# Side-chain changes in a minibinder for a Geobacteraceae glycosyltransferase

The target is a glycosyltransferase from Geobacteraceae, or possibly one domain of it.

Target sequence: MKRALAIFAKTPIPGLVKTRLSPPLSLQQGAELYRCMLLDTIARVQKLNADTVLFYEGESDFFHKSAPHSTLMRQHDGGLGTRLEQAFDQLAQLGYDSSVVIGSDAPDLPLVYLEDAFARLEGGSDTVFGPASDGGYYLVGVRGGVGSIFQGIPWSTAKVLETSLKQAQASGFSSTLLPPWYDVDSYQDLLRPGLSDPLNGAPLTRSFLAHLCPETLAQTADAV

Starting binder, the first template: MSPEERAAEAWKREILEEIALMTGEQIEAFIRWVEGVIRLLERPDEQMRASVEARARQFGVSPEEAREFKLSLLRWLLERLREARRR

Folding the sequences together gives this model.
């Protein structure tokens, strides 16, 4: 069984990533946090028995330097549905029997959830989804030959997972769900305990957060 | 020494080097973070239970064993941070 683990990522450019953390982070700090989370994600998935593929947006130089052992592919232009369909089509053309796509917003995502995703596809599920707290998903995987289930999805809404499951069912594809997991998108998310876990965490992200200005951290503590 | 203990010993060496480079303000912030994580492990929400369960699966131990080991590491870390603060 040939496995691909794909990461959707952007070049970490201030003002183009993690802008919801500003304030209290500067745009530069948000971009640096994103870079740490992305590098931690890349390092985590390399522990899997799967080929790592980076589907990137932006300039390739960052990814050539930061992920020299990963296959790099430029994301297709268009909406997220088109990008996902093209990514899974490209992975199928490369001969992968099971393909899983994740973002770069959950650097502490348990490795066992990634293994579970492949196990479910290999066990006969046509699709697998990892539910996010916002009604979307942190992970989507397909068995080879599954294609057109990402059209008509109301991206950036709370209906994304529900609609995706309906599209798969309407196309005759089975779906399974992983346990929910949690993106780092708001400053409150930075207090989550997995980010500081020494054995299951994200060391670059943890180090960045430990070196943040205490004044910035104090503002976050008051908000909880 | 178990695989979990070996990984922890390597991590302890790395985190001590990081602490040595922190300012007093960074140490104070890290203390507050570690204290928050300890409180959440003592009264876990759904995400923390999932994290502990994933760790238990990784090391082939029970969830309670995983939680207790994680608490012991964080308490050890908290002491190292308090020592560094006093310097």
């Amino acid at each position: 069984m040939k496995r691909a683990l794909a990461i959707f990522a952007k070049t970490p450019i201030p003002g183009l990533v993690k802008t919801r953390l500003s304030p209290p982070l500067s745009l530069q700090q948000g971009a640096e946090l994103y870079r740490c989370m992305l590098l931690d994600t890349i390092a985590r998935v390399q522990k899997l028995n799967a080929d790592t593929v980076l589907f990137y947006e932006g300039e390739s130089d960052f990814f050539h330097k930061s992920a020299p052992h990963s296959t790099l592919m430029r994301q297709h232009d268009g909406g997220l549905g088109t990008r996902l369909e093209q990514a899974f089509d490209q992975l199928a053309q490369l001969g992968y029997d099971s393909s899983v796509v994740i973002g770069s917003d959950a650097p502490d995502l348990p490795l066992v959830y990634l293994e579970d995703a492949f196990a479910r596809l290999e066990g006969g599920s046509d699709t697998v989804f990892g539910p996010a707290s916002d009604g979307g998903y942190y992970l989507v995987g397909v068995r080879g030959g599954v294609g057109s289930i990402f059209q008509g999805i109301p991206w950036s809404t709370a209906k994304v997972l529900e609609t995706s499951l309906k599209q798969a069912q309407a196309s005759g594809f089975s779906s399974t769900l992983l346990p929910p997991w949690y993106d780092v998108d708001s400053y409150q998310d930075l207090l989550r305990p997995g980010l500081s876990d020494p054995l299951n965490g994200a060391p670059l992200t943890r180090s960045f957060l430990a070196h943040l200005c205490p004044e910035t951290l104090a503002q976050t503590a008051d908000a909880v | 020494m178990s695989p979990e203990e070996r990984a922890a010993e390597a991590w302890k060496r790395e985190i001590l080097e990081e602490i040595a480079l922190m300012t007093g303000e960074q140490i104070e912030a890290f203390i507050r973070w570690v204290e928050g994580v300890i409180r959440l492990l003592e009264r876990p929400d759904e995400q923390m239970r999932a994290s502990v369960e994933a760790r238990a699966r990784q090391f082939g131990v029970s969830p309670e064993e995983a939680r207790e080991f994680k608490l012991s590491l964080l308490r050890w870390l908290l002491e190292r941070l308090r020592e560094a603060r006093r310097r």

All structures are predicted, and each effect comes from comparing computed interfaces, not from measurement.

## Glu46His and Leu73Tyr

Following Glu46His in helix 3 and Leu73Tyr in helix 4, the target is predicted to be bound worse than by the template. Neither design can be placed reliably on the target, so no contacts explain the result. Both changes are dropped.

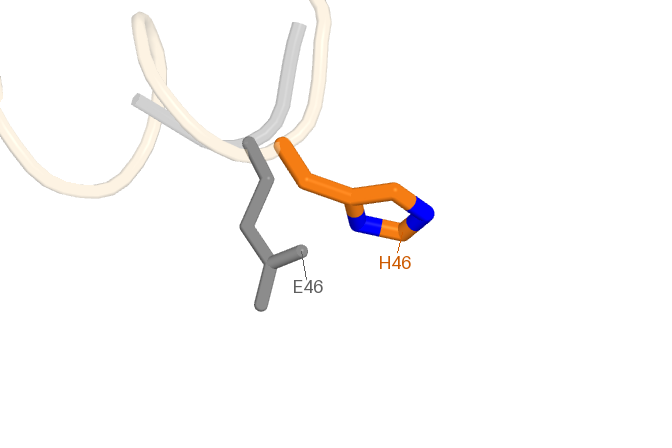
Glu46His, with the old binder laid onto the new pose, shows the old side chain in gray and the new in orange, while target residues, elsewhere blue, are too distant to appear. In every panel, a dashed line is a polar contact in that particular model; the description keeps to bonds found in a majority of the models.

## Glu4Arg and Gln58Arg

Together, Glu4Arg in helix 1 and Gln58Arg in helix 3 amount to a predicted loss for binding. They make the binder more positive, but its placement remains too uncertain to blame any particular repulsion. The template stands.

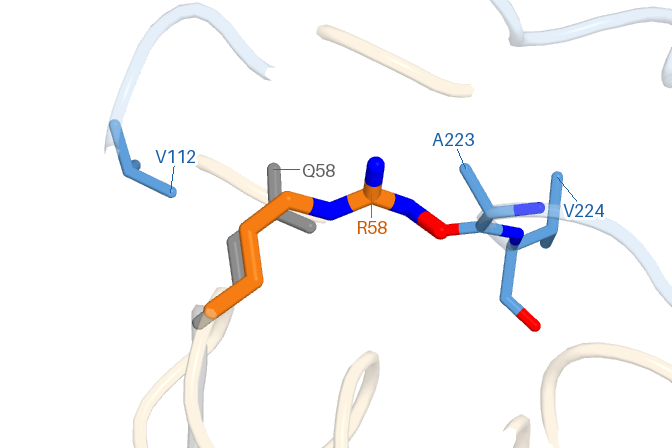
Gln58Arg appears with target Val112, Ala223 and Val224, the old binder laid onto the new pose.

## Gln47Ser

Modelled binding after Gln47Ser is worse than that of the template. A polar side chain in helix 3 becomes shorter, but without a dependable arrangement of the two proteins the cause is unknown. Gln47 stays.

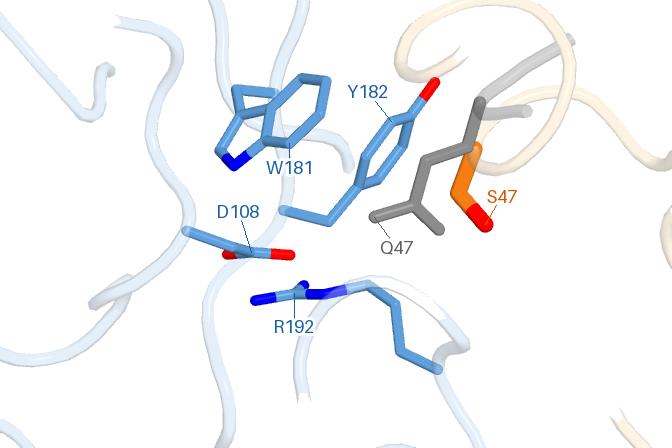
Gln47Ser appears with target Asp108, Trp181, Tyr182 and Arg192.

## Ala50Tyr and Ser51Glu

Relative to the template, Ala50Tyr and Ser51Glu give a far better predicted binder, and a well-defined complex emerges. On helix 3, Tyr50 rests against target Pro179 and Pro180. Glu51 lies against target Trp181, forms a salt bridge with Arg192 and hydrogen-bonds to the backbone of Gly194.

Aromatic rings pair well with proline, and glutamate offers reach and charge that serine lacks. Either or both may anchor the helix. This variant becomes the template.

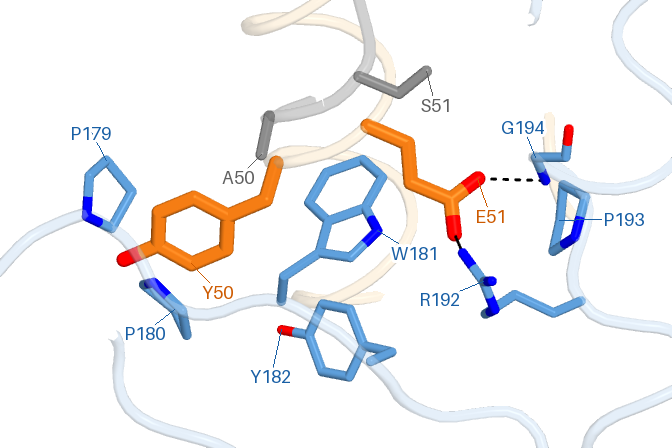
Ala50Tyr and Ser51Glu appear with target Pro179, Pro180, Trp181, Arg192 and Gly194.

## Trp33Leu and Lys70Phe

Trp33Leu with Lys70Phe is expected to weaken binding greatly. In the template, Trp33 on helix 2 meets target Leu191, Leu209 and Leu217, while Lys70 on helix 4 touches target Asp197 and hydrogen-bonds to the Pro193 backbone. The variant has no reliable placement and is discarded. Leucine covers less surface and phenylalanine cannot donate that bond, so either could be responsible.

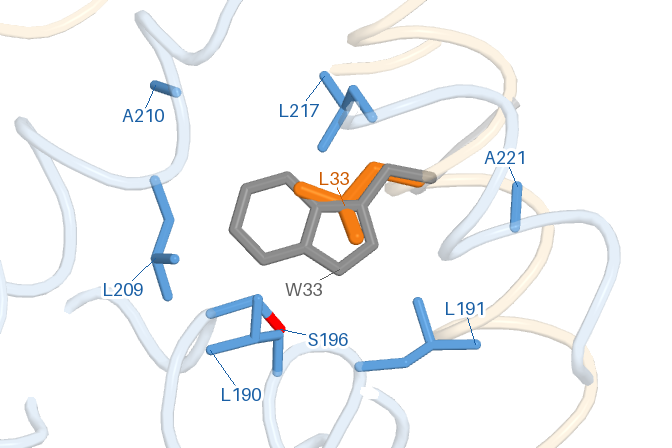
Trp33Leu appears with target Leu191, Leu209 and Leu217, the variant laid onto the template's pose.

## Lys70His

Following Lys70His, the target is predicted to be bound about as well as by the template. Histidine gives up the bond to target Pro193 but still touches it and Asp197, and it hydrogen-bonds to target Ser196. One polar contact plausibly replaces another, amid small gains and losses elsewhere. Lys70 is retained.

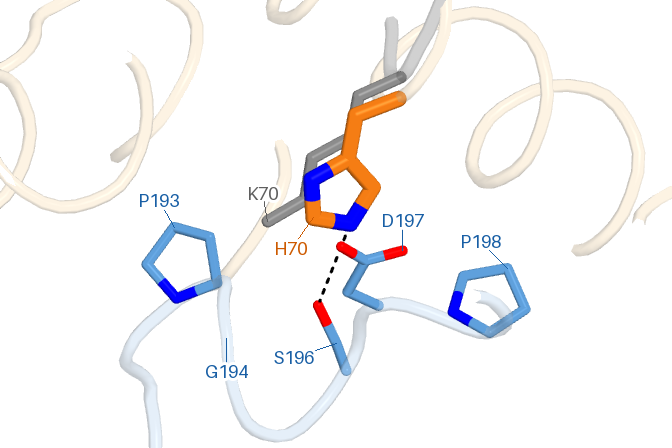
Lys70His appears with target Pro193, Ser196 and Asp197.

## Lys70Met

Lys70Met counts as a computed loss for binding. Methionine resembles lysine in shape but makes no lasting contact with the target. The salt bridge from binder Glu51 to target Arg192 also disappears, although binder Arg32 gains one with target Asp222. Read alongside histidine, this suggests that position 70 needs a hydrogen-bonding group. The template is unchanged.

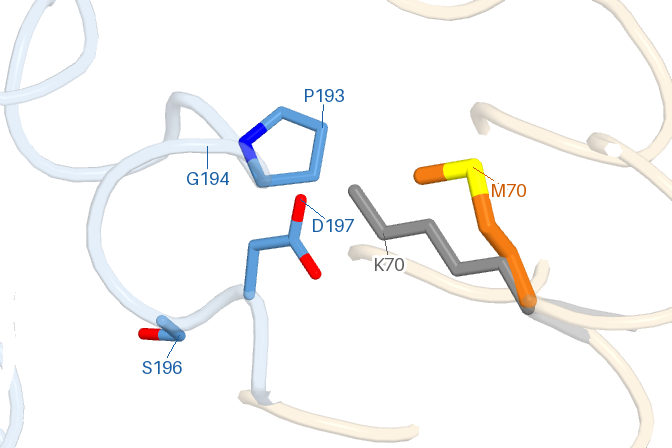
Lys70Met appears with target Pro193, Gly194, Ser196 and Asp197.

## Glu18Leu and Gln58Glu

Predicted binding after Glu18Leu and Gln58Glu is far better than that of the template. On helix 1, Glu18 touches only target His211, whereas leucine also covers Ala210. On helix 3, Gln58 grazes target Leu199, whereas glutamate meets target Val112 and hydrogen-bonds to the Leu111 backbone.

Binder Glu14 and Arg55 gain hydrogen bonds to target Ser207 and the Asp108 backbone, respectively, while helix 2 sheds some packing. A better nonpolar fit and new polar anchors may both contribute, but their effects cannot be separated. Both changes enter the template.

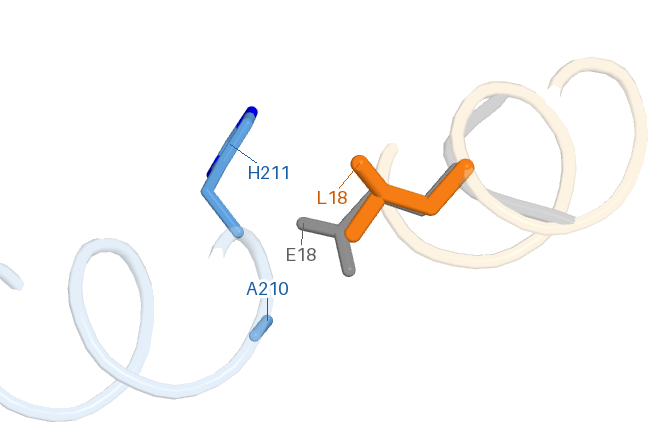
Glu18Leu appears with target Ala210 and His211, the old binder laid onto the new pose.

## Glu4Met

Relative to the template, Glu4Met yields a better predicted binder. Both side chains lie against target Leu199, where nonpolar methionine is probably a better partner than a charged group. Further along helix 1, Ala8 gains contact with target Pro198, Trp11 reaches target Arg206, and Glu14 hydrogen-bonds to target His211. Met4 is carried forward.

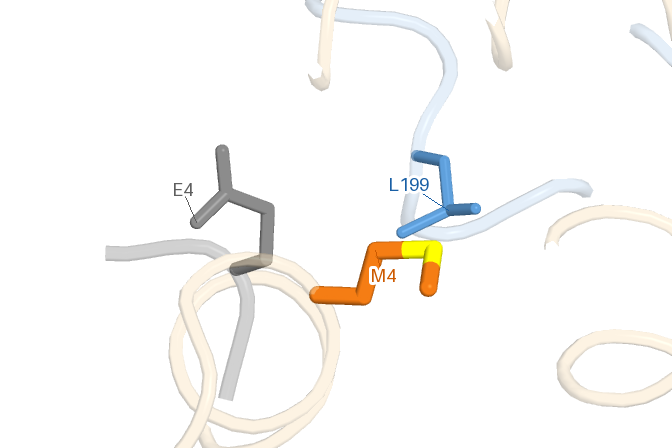
Glu4Met appears with target Leu199.

## Ala54Tyr

Ala54Tyr is expected to weaken binding sharply. The methyl group of Ala54 on helix 3 nestles against target Pro110 and Trp181. With tyrosine the complex becomes ill-defined, most likely because the ring has no room where the surfaces already meet. Ala54 stays.

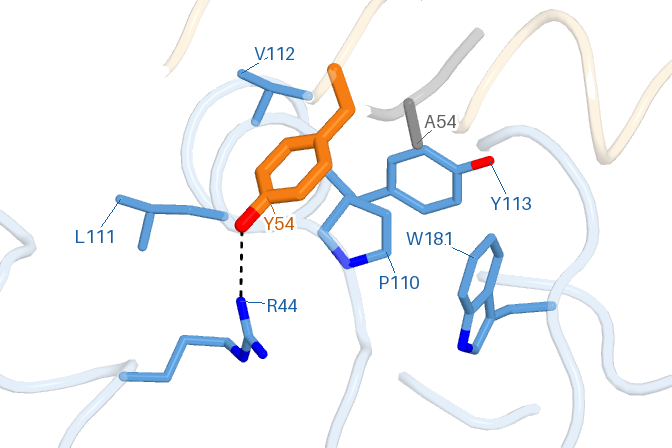
Ala54Tyr appears with target Pro110, Val112, Tyr113 and Trp181.

## Arg32His

Following Arg32His, the target is predicted to be bound roughly as well as by the template. Arg32 on helix 2 only brushes target Ala221, and histidine finds no consistent partner. The position appears peripheral, and the change is not adopted.

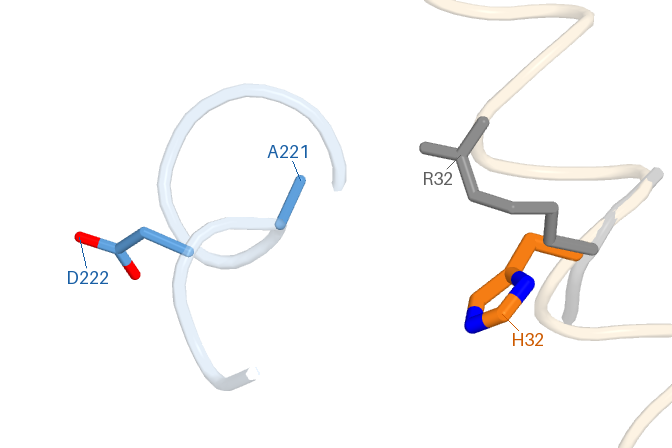
Arg32His appears with target Ala221 and Asp222.

## Trp33Ser

Trp33Ser represents a modelled loss for binding. In this template, tryptophan covers target Pro193 and Val224. Serine instead touches target Ala218 and Ala221 and hydrogen-bonds to Asp222 and the Ala218 backbone, while helix 1 loses the contacts it gained with Met4. The new bonds apparently cannot replace the broad ring, so Trp33 remains.

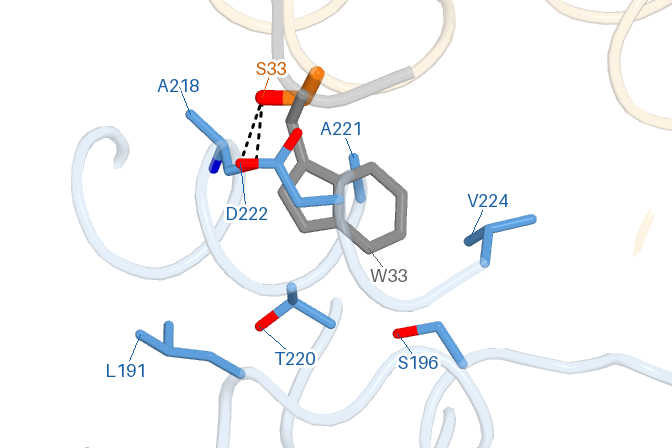
Trp33Ser appears with target Ala218, Ala221, Asp222 and Val224.

## Gln47Ser in the current template

Computed binding after Gln47Ser is about on par with that of the template. Glutamine touches target Tyr182 and Arg192, and serine keeps only Tyr182. Elsewhere, binder Lys70 gains packing against target Asp197, and binder Ala8 leaves target Pro198. The same change is unfavorable in the starting binder, so its effect seems to depend on the surrounding sequence. Gln47 is kept.

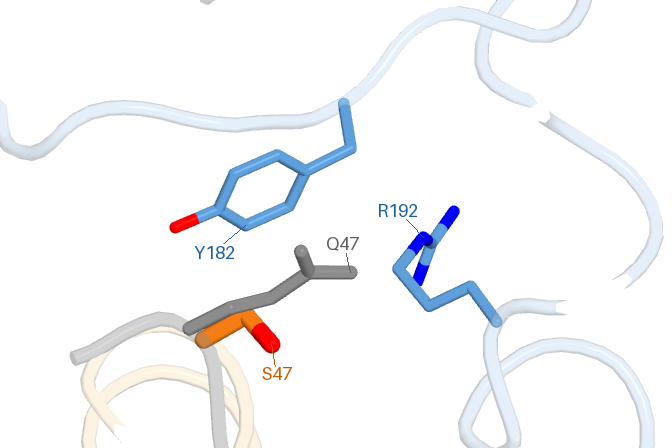
Gln47Ser appears with target Tyr182 and Arg192.

## Ala29Met and Arg55Tyr

Relative to the template, Ala29Met and Arg55Tyr produce a far poorer predicted binder. Ala29 on helix 2 skims target Leu217 and Ala218. Arg55 on helix 3, despite the like charge of nearby target Arg44, lies along target Leu199 and Asn200 and hydrogen-bonds to the Asp108 and Asn200 backbones.

The variant cannot be positioned with confidence. Loss of arginine's multiple hydrogen-bond donors is one possible cause, and crowding by methionine is another. Neither change is kept.

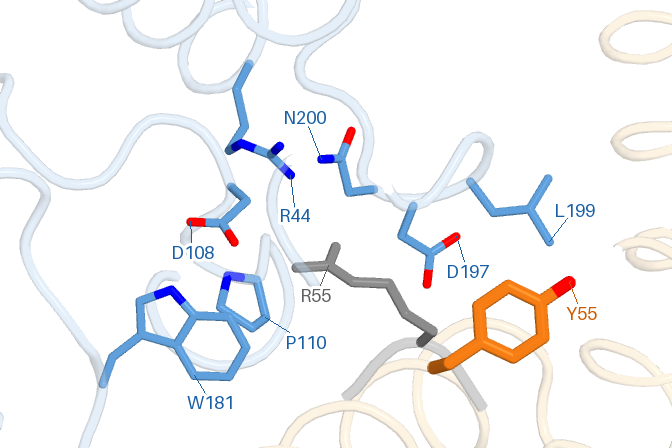
Arg55Tyr appears with target Arg44, Asp108, Leu199 and Asn200.

## Phe69Arg

Phe69Arg is expected to weaken binding severely. Phe69 on helix 4 presses against target Leu199, whereas arginine holds no stable contact. Helix 1 again loses contacts with target Pro198, Arg206 and His211. A charge probably disrupts the nonpolar cluster that binder Met4, Phe59 and Phe69 form around that leucine. Phe69 stays.

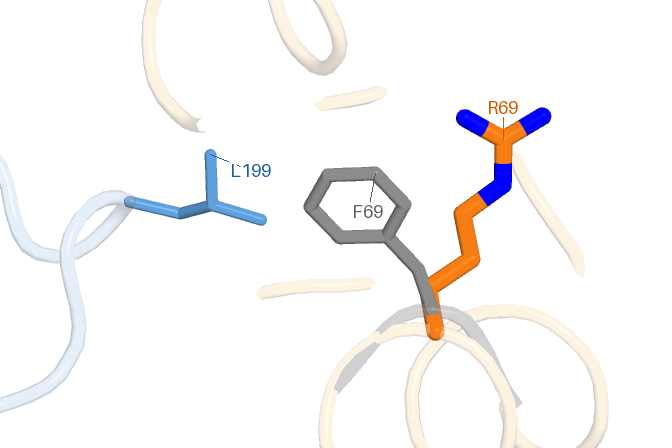
Phe69Arg appears with target Leu199.

## Trp11Val and Leu40Val

Following Trp11Val and Leu40Val, the target is predicted to be bound far worse than by the template. The local contacts do not explain this: Val11 on helix 1 keeps target Pro198 and Arg206, and Val40 on helix 2 meets target Pro193 and Val224, where leucine hardly reaches Pro193.

Elsewhere, binder Trp33 leaves target Pro193, and binder Arg55 and Glu58 lose their bonds to target Asp108 and Leu111. One or both smaller side chains may alter how the helices sit. The variant is set aside.

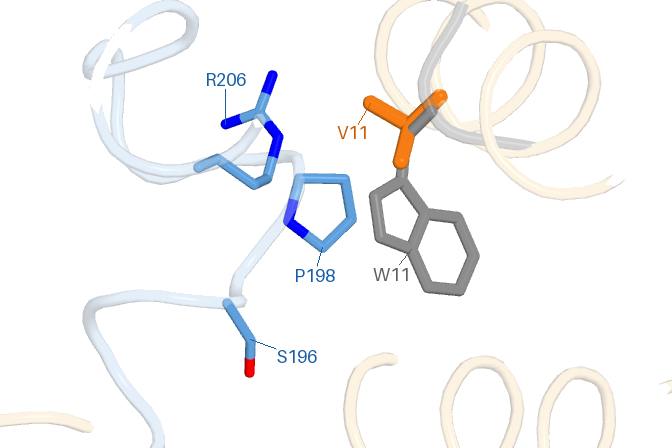
Trp11Val appears with target Ser196, Pro198 and Arg206.

## Glu14Trp and Phe59Trp

Glu14Trp with Phe59Trp comes out as a large predicted loss for binding. Glu14 on helix 1 hydrogen-bonds to target Ser207 and His211, and Phe59 on helix 3 adjoins target Leu199. The variant lacks a trustworthy placement, perhaps through lost bonds, excess bulk or both. The template is retained.

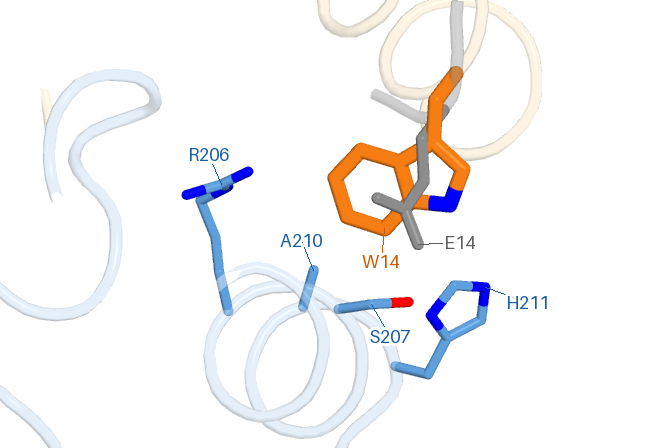
Glu14Trp appears with target Ser207, Ala210 and His211, the variant laid onto the template's pose.

## What the target wants from a binder

The best design carries Glu4Met, Glu18Leu, Ala50Tyr, Ser51Glu and Gln58Glu. It has a confidently modelled interface and is predicted to bind far better than the starting binder.

Final sequence: MSPMERAAEAWKREILELIALMTGEQIEAFIRWVEGVIRLLERPDEQMRYEVEARAREFGVSPEEAREFKLSLLRWLLERLREARRR

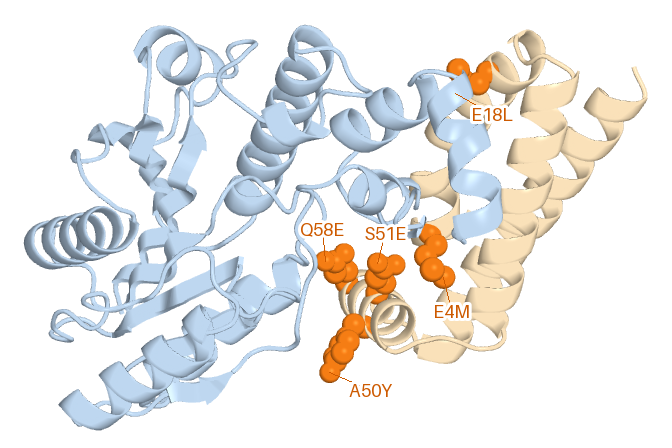
The final complex shows the target in pale blue, the binder in pale orange and the changed side chains as orange spheres.

On binder helix 3, the predictions favor an aromatic ring at position 50 against target Pro179 and Pro180, an acid at 51 for target Arg192, and a small residue at 54. Binder Arg55 and Glu58 supply hydrogen bonds to the target backbone.

They also favor nonpolar side chains at binder positions 4, 59 and 69 around target Leu199, and at 18 beside target Ala210. Tryptophans at binder positions 11 and 33 provide broad packing, while 14 and 70 suit hydrogen-bonding groups. The preferences at 11, 14, 18, 50, 51, 55, 58 and 59 rest on paired changes and are less certain individually.

The predictions argue against bulk at 54, charge at 4 or 69, a small side chain at 33 and a nonpolar one at 70. Once the interface is established, they tolerate histidine at 32 or 70 and serine at 47.